The target was a DUF6894 domain-containing protein from Alphaproteobacteria.

Target sequence: MPHYHFNVHDGASTLDREGMFLADISAARRQAMLLAGALLEADTDKQRDGRPWLMEVTNQAGEALFRLDFKLTTNAFGPSAL

Starting antibody Fv, with heavy (HC) and light (LC) chains each numbered sequentially: VH: QVQLQESGPGLVKPSETLSLTCTVSGGSITSAMISWGWIRQPPGKGLEWIGSILAGRKTTYNPSLKSRVTISVDTSKNQFSLKMNSMTAADTAVYYCARIDPYIDPDDGSLRGQYIGYWGQGTLVTVSS VL: QSALTQPPSVSGAPGQRVAISCTGSSANIGPDNYVHWYQQLPRTAPKLLIYGNDERPSGVPDRFSGSQSGTSASLVITGLQPEDEADYFCQSNVSGSYILVFGTGTKVTVL

The predicted pose of the binder on its target:
């Protein structure tokens, strides 16, 4: 069963040293989405500043498999944000 | 071989704030998918979950206690802490720290709740004037 | 903050079978929310006994088994031993949340 690490980067890096065994990459994407949703819900004020938030999921060797990117753009209707 | 150790005062005066710390060894408090929590047990009574922190970032509290509870982390010391304001005699209990693991359905990868994989040994907190 | 309901006590002679019910609602037991069980020996911390409705951690004898049906769960002890005299708690989550809910607890007495 493959082993996945869910690393979070939002200005500071939080590395998931323990990781988790999951059946396949589809299971890893599901867990990444669930975890990201929970963590982003708790920290909505940081997203108002336009700070990037991402989760990088790696295998046991540290190779990146996929990532989730989230950015709340508070001035999306301001073409000056250009 | 995760181990959890509670520390803090055993005696608190009414209306004061309880402060407890849990030191974690054999695992990281910022591990993804892992929650770290506090449970209490009044003498001769049942278990009550107080709250927990997911991956060192997201706190969730028992709604009945939420107004007076704060859980925080110190990642440099691999510790998490409980503060509980306005203590009364009813808060006299053994306080446990815990590692709380997700149950992931092996068939479809769905989260089917959480369970407490590891308990600390507990620390008695007495609230007495 | 609704608790899961358990009988306050059950008893049996050595070698007998006892069962402990854990009754919840669709808000805390069901196909999305599995039940876990803890054994608390006298004057000790609880320990994990059953997780995911029916899974035993390493070191837990196979005379302990769990099941879940509808909004209820059951822990069964067969071949009851004197050392099984303890308090037993079920636990689940409130559906769709990270809120934990414990059962009211059951004292097992070995006669």
């Amino acid at each position: 069963m493959p082993h996945y690490h869910f690393n979070v980067h939002d200005g500071a890096s939080t590395l998931d040293r323990e990781g988790m065994f999951l059946a396949d990459i589809s299971a890893a994407r599901r867990q990444a989405m669930l975890l990201a949703g929970a963590l982003l819900e708790a920290d909505t004020d940081k997203q108002r500043d336009g700070r990037p938030w991402l989760m990088e999921v790696t295998n046991q060797a540290g190779e990146a498999l996929f990532r989730l990117d989230f950015k709340l753009t508070t001035n999306a209707f301001g073409p000056s944000a250009l | 071989q995760v181990q959890l150790q509670e520390s803090g005062p055993g005696l608190v005066k009414p209306s004061e704030t309880l402060s407890l710390t849990c030191t974690v060894s054999g695992g990281s408090i910022t591990s993804a998918m892992i929650s770290w929590g506090w449970i209490r047990q009044p003498p001769g009574k049942g278990l009550e979950w107080i709250g927990s922190i997911l991956a060192g970032r997201k706190t969730t509290y028992n709604p009945s206690l939420k107004s007076r509870v704060t859980i925080s982390v110190d990642t440099s010391k691999n510790q998490f802490s409980l503060k509980m304001n306005s203590m009364t005699a009813a808060d006299t209990a053994v306080y446990y720290c815990a590692r709380i693991d997700p149950y992931i359905d092996p068939d479809d990868g769905s989260l089917r709740g959480q369970y407490i994989g590891y308990w600390g040994q507990g620390t008695l907190v007495t609230v007495s004037s | 903050q609704s608790a899961l309901t358990q009988p306050p006590s059950v008893s049996g002679a050595p070698g007998q079978r006892v069962a402990i019910s854990c009754t919840g609602s669709s808000a805390n037991i069901g196909p999305d929310n599995y039940v876990h069980w803890y054994q608390q020996l006298p004057r000790t911390a609880p320990k994990l006994l059953i997780y995911g409705n029916d899974e035993r951690p390493s070191g837990v004898p196979d005379r302990f088994s769990g099941s879940q049906s509808g909004t209820s769960a059951s822990l069964v002890i067969t071949g009851l031993q004197p050392e099984d005299e303890a308090d037993y708690f079920c636990q689940s989550n409130v559906s769709g949340s990270y809120i934990l809910v414990f059962g009211t607890g059951t004292k097992v007495t070995v006669l």

All structures and binding effects here were inferred by computation, not observed.

## Mutant 1: HC 33 and 109

With HC M33->Y and G109->D, the binder was predicted to grip the target less well. In CDR-H1, M33 had packed against target M20, Q31 and L35, while the backbone of G109 in CDR-H3 hydrogen-bonded to target Q31. The mutant gave no reliable pose. A rigid ring or an added charge may have fitted poorly, but their effects could not be separated.

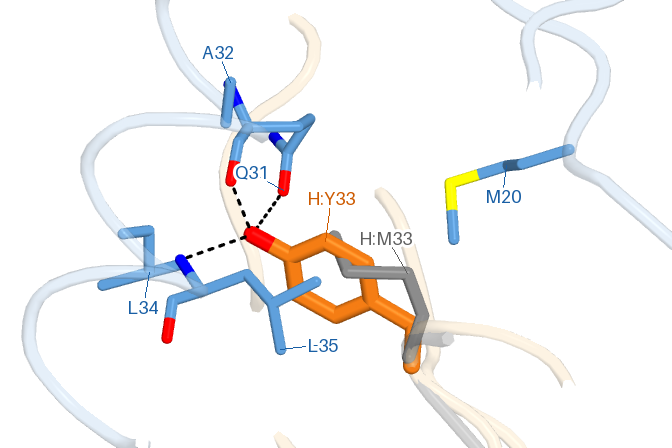
HC M33->Y near target M20, Q31 and L35, with the old side chain gray, the new one orange and target residues blue. In every panel, a dashed line is a polar contact in that particular model; the text goes by what most predictions agree on, which may be fewer bonds.

## Mutant 2: HC 54

For the HC L54->Q mutant, predicted binding strength shrank sharply. This CDR-H2 leucine had rested on L35 and L39 of the target helix. The mutant could not be placed with confidence, but a polar amide was probably a poor partner for two leucines.

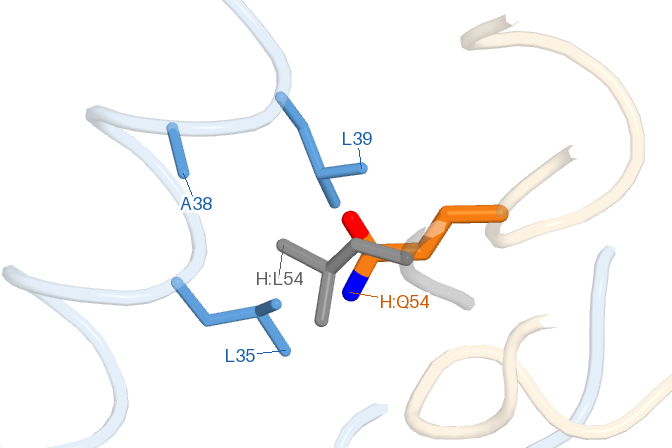
HC L54->Q beside target L35, A38 and L39.

## Mutant 3: HC 57

When HC R57->F was introduced, modelled binding was greatly weakened. The CDR-H2 arginine had formed a salt bridge with target D10, hydrogen-bonded to T14 and packed against V8 and L39. No dependable pose emerged for the mutant. Phenylalanine can supply neither polar interaction, which likely explained the loss.

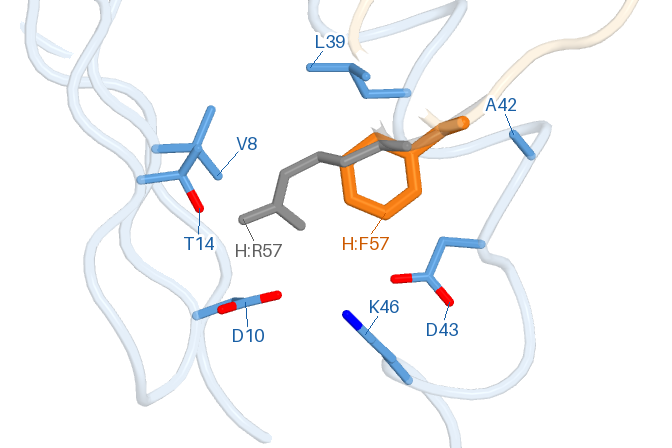
HC R57->F among target V8, D10, T14 and L39.

## Mutant 4: HC 99 and 109

The next model carried HC R99->D and G109->A, which appeared to impair predicted binding severely. R99 in CDR-H3 had formed a salt bridge with target E18, so aspartate would replace attraction with repulsion. Alanine might also have strained the backbone that bonded to target Q31. The pose was uncertain, and neither substitution was tested alone.

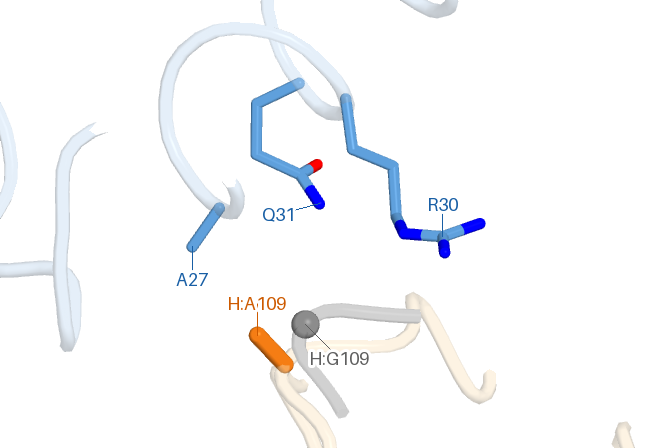
HC G109->A, laid onto the earlier design's pose, near target A27, R30 and Q31.

## Mutant 5: HC 111

Following HC L111->N, predicted binding was enhanced. The CDR-H3 leucine had only grazed target L34, whereas asparagine hydrogen-bonded to target Q31. Amides can both donate and accept hydrogen bonds, and this pairing seemed worth more than a marginal hydrophobic contact. The mutant became the current lead.

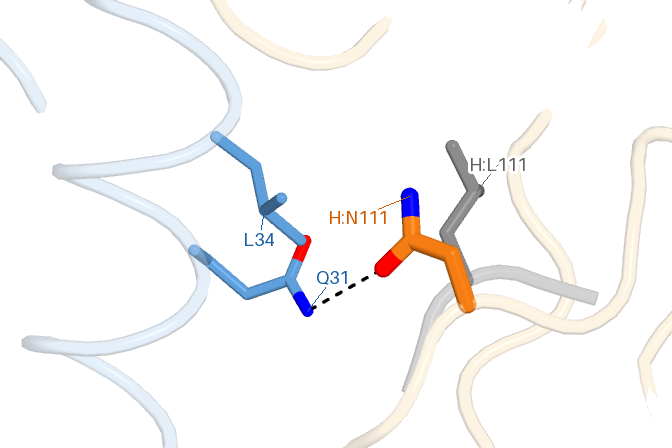
HC L111->N beside target Q31 and L34.

## Mutant 6: HC 56 and 104

With HC G56->L and I104->V in place, computed binding rose. In CDR-H2, L56 brushed target T14, where glycine had made no stable contact. In CDR-H3, the smaller valine kept isoleucine's packing on target L22 and Q31 and added M20.

Elsewhere, HC S28 and T30 gained contacts with target R17, and HC A55 with target L39. HC T30 lost target T14, and HC S31 lost its hydrogen bond to target E18. The loops may have settled into a better fit, though neither substitution could be credited alone. Both joined the current lead.

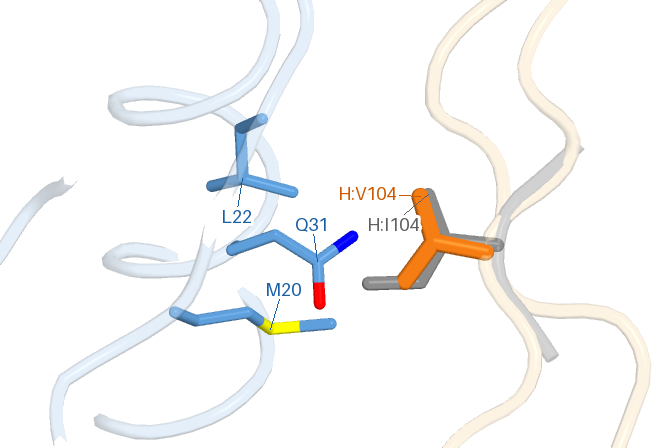
HC I104->V beside target M20, L22 and Q31.

## Mutant 7: LC 97

With LC S97->T, the binder was expected to grip the target about as well as the current lead. Neither residue made a lasting target contact from this CDR-L3 position, so the extra methyl group presumably had nothing to pack against. Serine stayed.

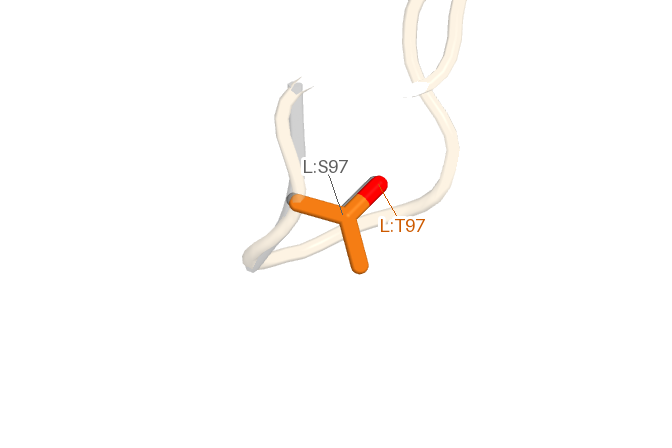
LC S97->T, with no target residue close enough to draw.

## Mutant 8: HC 28 and 58

For the mutant with HC S28->D and K58->R, predicted binding strength persisted at about the same level. D28 in CDR-H1 added a salt bridge to target R17. R58 in CDR-H2 kept lysine's salt bridge to target E41 and packing on A38 and A42, and added a hydrogen bond to the A38 backbone.

HC T30 exchanged its backbone bond with target R17 for a bond to L15, and HC R57 gained contacts. The new polar interactions may only have repaid the cost of displacing water. Neither substitution was kept.

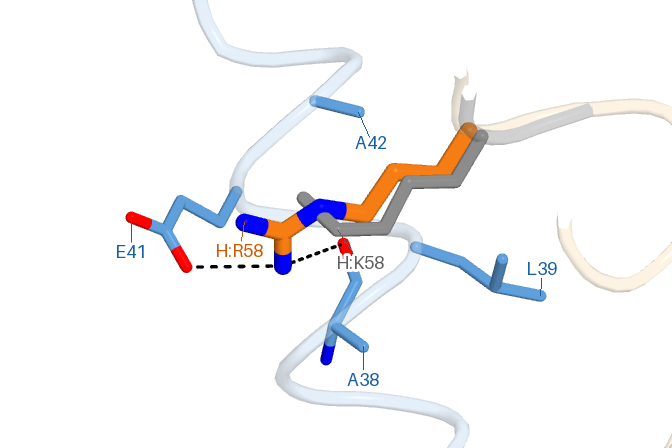
HC K58->R beside target A38, L39, E41 and A42.

## Mutant 9: HC 54

When HC L54->F was introduced into the current lead, predicted binding was weakened. The ring kept the contact with target L35 and reached A38, but HC A55, R57 and K58 lost their packing on target L39, V8 and A38, respectively. Its bulk probably displaced these neighbours. Together with the glutamine result, this suggested that both size and hydrophobicity mattered, and leucine stayed.

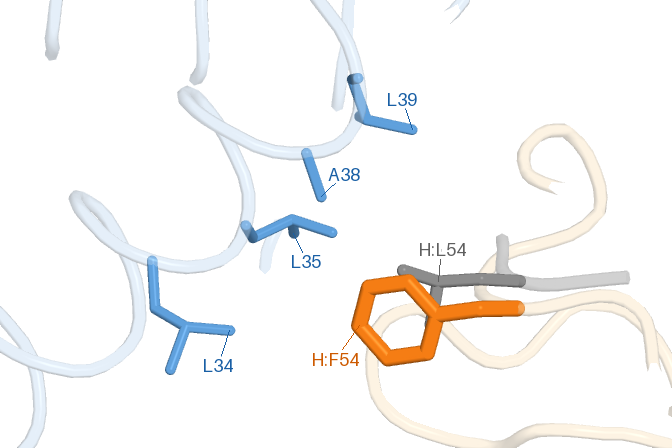
HC L54->F beside target L34, L35, A38 and L39.

## Mutant 10: HC 57

Modelled here was HC R57->H, which appeared to impair binding greatly. Histidine only skimmed target D10, T14 and L39, losing arginine's salt bridge, hydrogen bond and packing on V8. Shorter and mostly neutral, it probably lacked both the reach and the charge required.

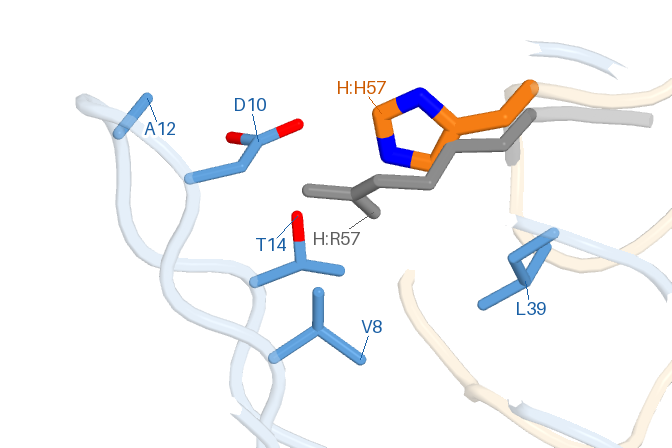
HC R57->H among target V8, D10, T14 and L39.

## Mutant 11: HC 107

Following HC D107->Y, computed binding was enhanced. The CDR-H3 aspartate had no consistent target partner, while tyrosine packed against target M1 and A23, plausibly burying more nonpolar surface. CDR-H1 contacts also shifted toward target T14 and L15, with losses at F6, R17 and E18. The substitution was carried into the current lead.

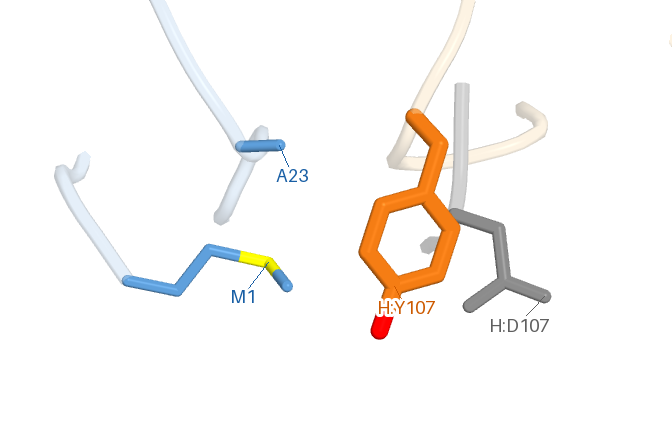
HC D107->Y near target M1 and A23, with the old binder laid onto the new pose.

## Mutant 12: HC 28 and 57

With HC S28->N and R57->F in place, predicted binding fell steeply. N28 packed on target R17 as serine had. F57 retained packing on target L39 but lost the salt bridge to D10 and the hydrogen bonds to T14 and the A12 backbone. Since R57->F alone had done similar harm earlier, it was the likely cause.

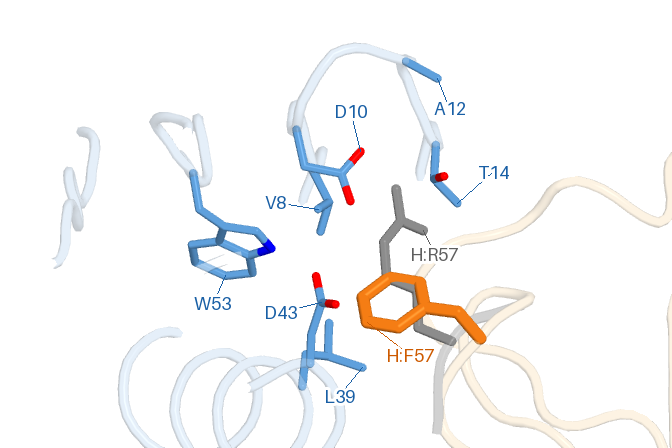
HC R57->F among target D10, A12, T14 and L39.

## Mutant 13: HC 101 and 110

With HC D101->H and S110->Y, both in CDR-H3, the modelled grip was about the same. H101 removed a negative charge near target E18 but made no steady contact. Where serine had only brushed the helix, Y110 packed on target R30 and L34 and hydrogen-bonded to R30. However, HC G109 lost its backbone bond to target Q31, perhaps cancelling these gains. The current lead was unchanged.

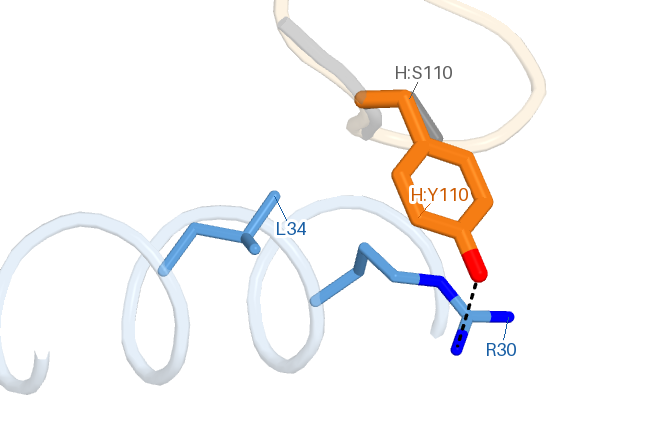
HC S110->Y beside target R30 and L34.

## Mutant 14: HC 103 and 110

For the mutant with HC Y103->A and S110->Y, expected binding strength held roughly level. Neither tyrosine nor alanine at CDR-H3 position 103 engaged the target steadily. Y110 again contacted target R30 and L34, and the bond from HC G109 to target Q31 again disappeared, suggesting that the ring traded one interaction for others. This pair was also set aside.

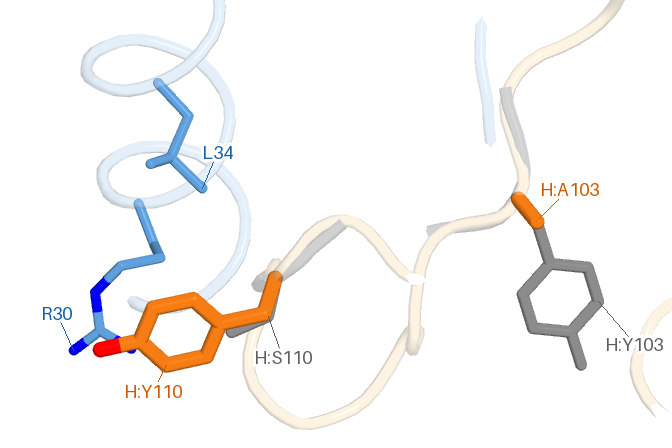
HC Y103->A and S110->Y, shown with target R30 and L34.

## Mutant 15: HC 28

When HC S28->L was introduced, predicted binding was left essentially unchanged. Leucine packed on target R17 just as serine had, while HC T30 lost its contact with target T14. The larger side chain found no new partner and was not retained.

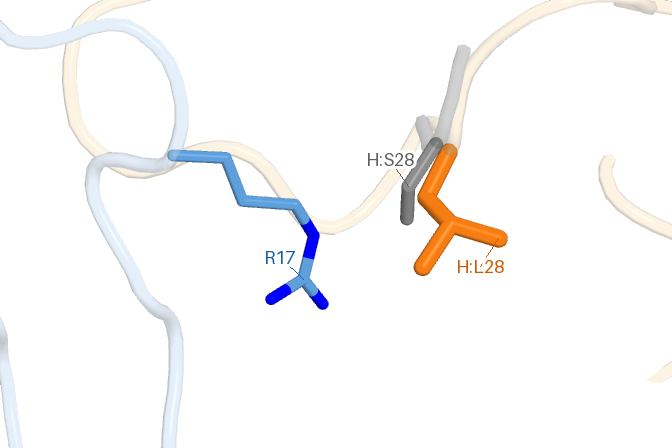
HC S28->L beside target R17.

## What the predictions favored

The best design was mutant 11, carrying HC G56->L, I104->V, D107->Y and L111->N. It was predicted to bind far better than the starting antibody, with a confidently modelled interface.

Final sequence: VH: QVQLQESGPGLVKPSETLSLTCTVSGGSITSAMISWGWIRQPPGKGLEWIGSILALRKTTYNPSLKSRVTISVDTSKNQFSLKMNSMTAADTAVYYCARIDPYVDPYDGSNRGQYIGYWGQGTLVTVSS VL: QSALTQPPSVSGAPGQRVAISCTGSSANIGPDNYVHWYQQLPRTAPKLLIYGNDERPSGVPDRFSGSQSGTSASLVITGLQPEDEADYFCQSNVSGSYILVFGTGTKVTVL

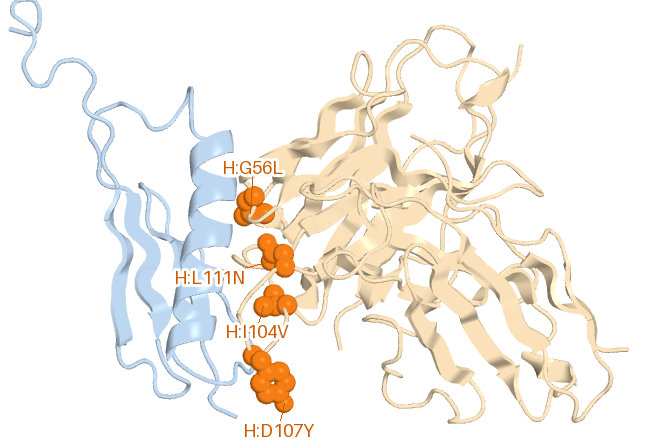
The final complex, with the target pale blue, the binder pale orange and side chains that differ from the start as orange spheres.

The predictions favored a long, positive arginine at HC 57 for target D10, A12 and T14, and a moderately sized aliphatic residue at HC 54 against the helix's leucines. In CDR-H3, they favored an amide at HC 111 for target Q31 and an aromatic ring at HC 107 for M1 and A23. HC L56 and V104 were supported only as a pair.

The modelled interface also rested on positive charges at HC 58 and 99, facing target E41 and E18, and on HC M33 and the G109 backbone near target Q31, although none was varied alone. HC 28 and LC 97 tolerated change without benefit, as did HC 110 in paired substitutions. The predictions argued most clearly against phenylalanine or histidine at HC 57, and against a polar amide or bulky ring at HC 54.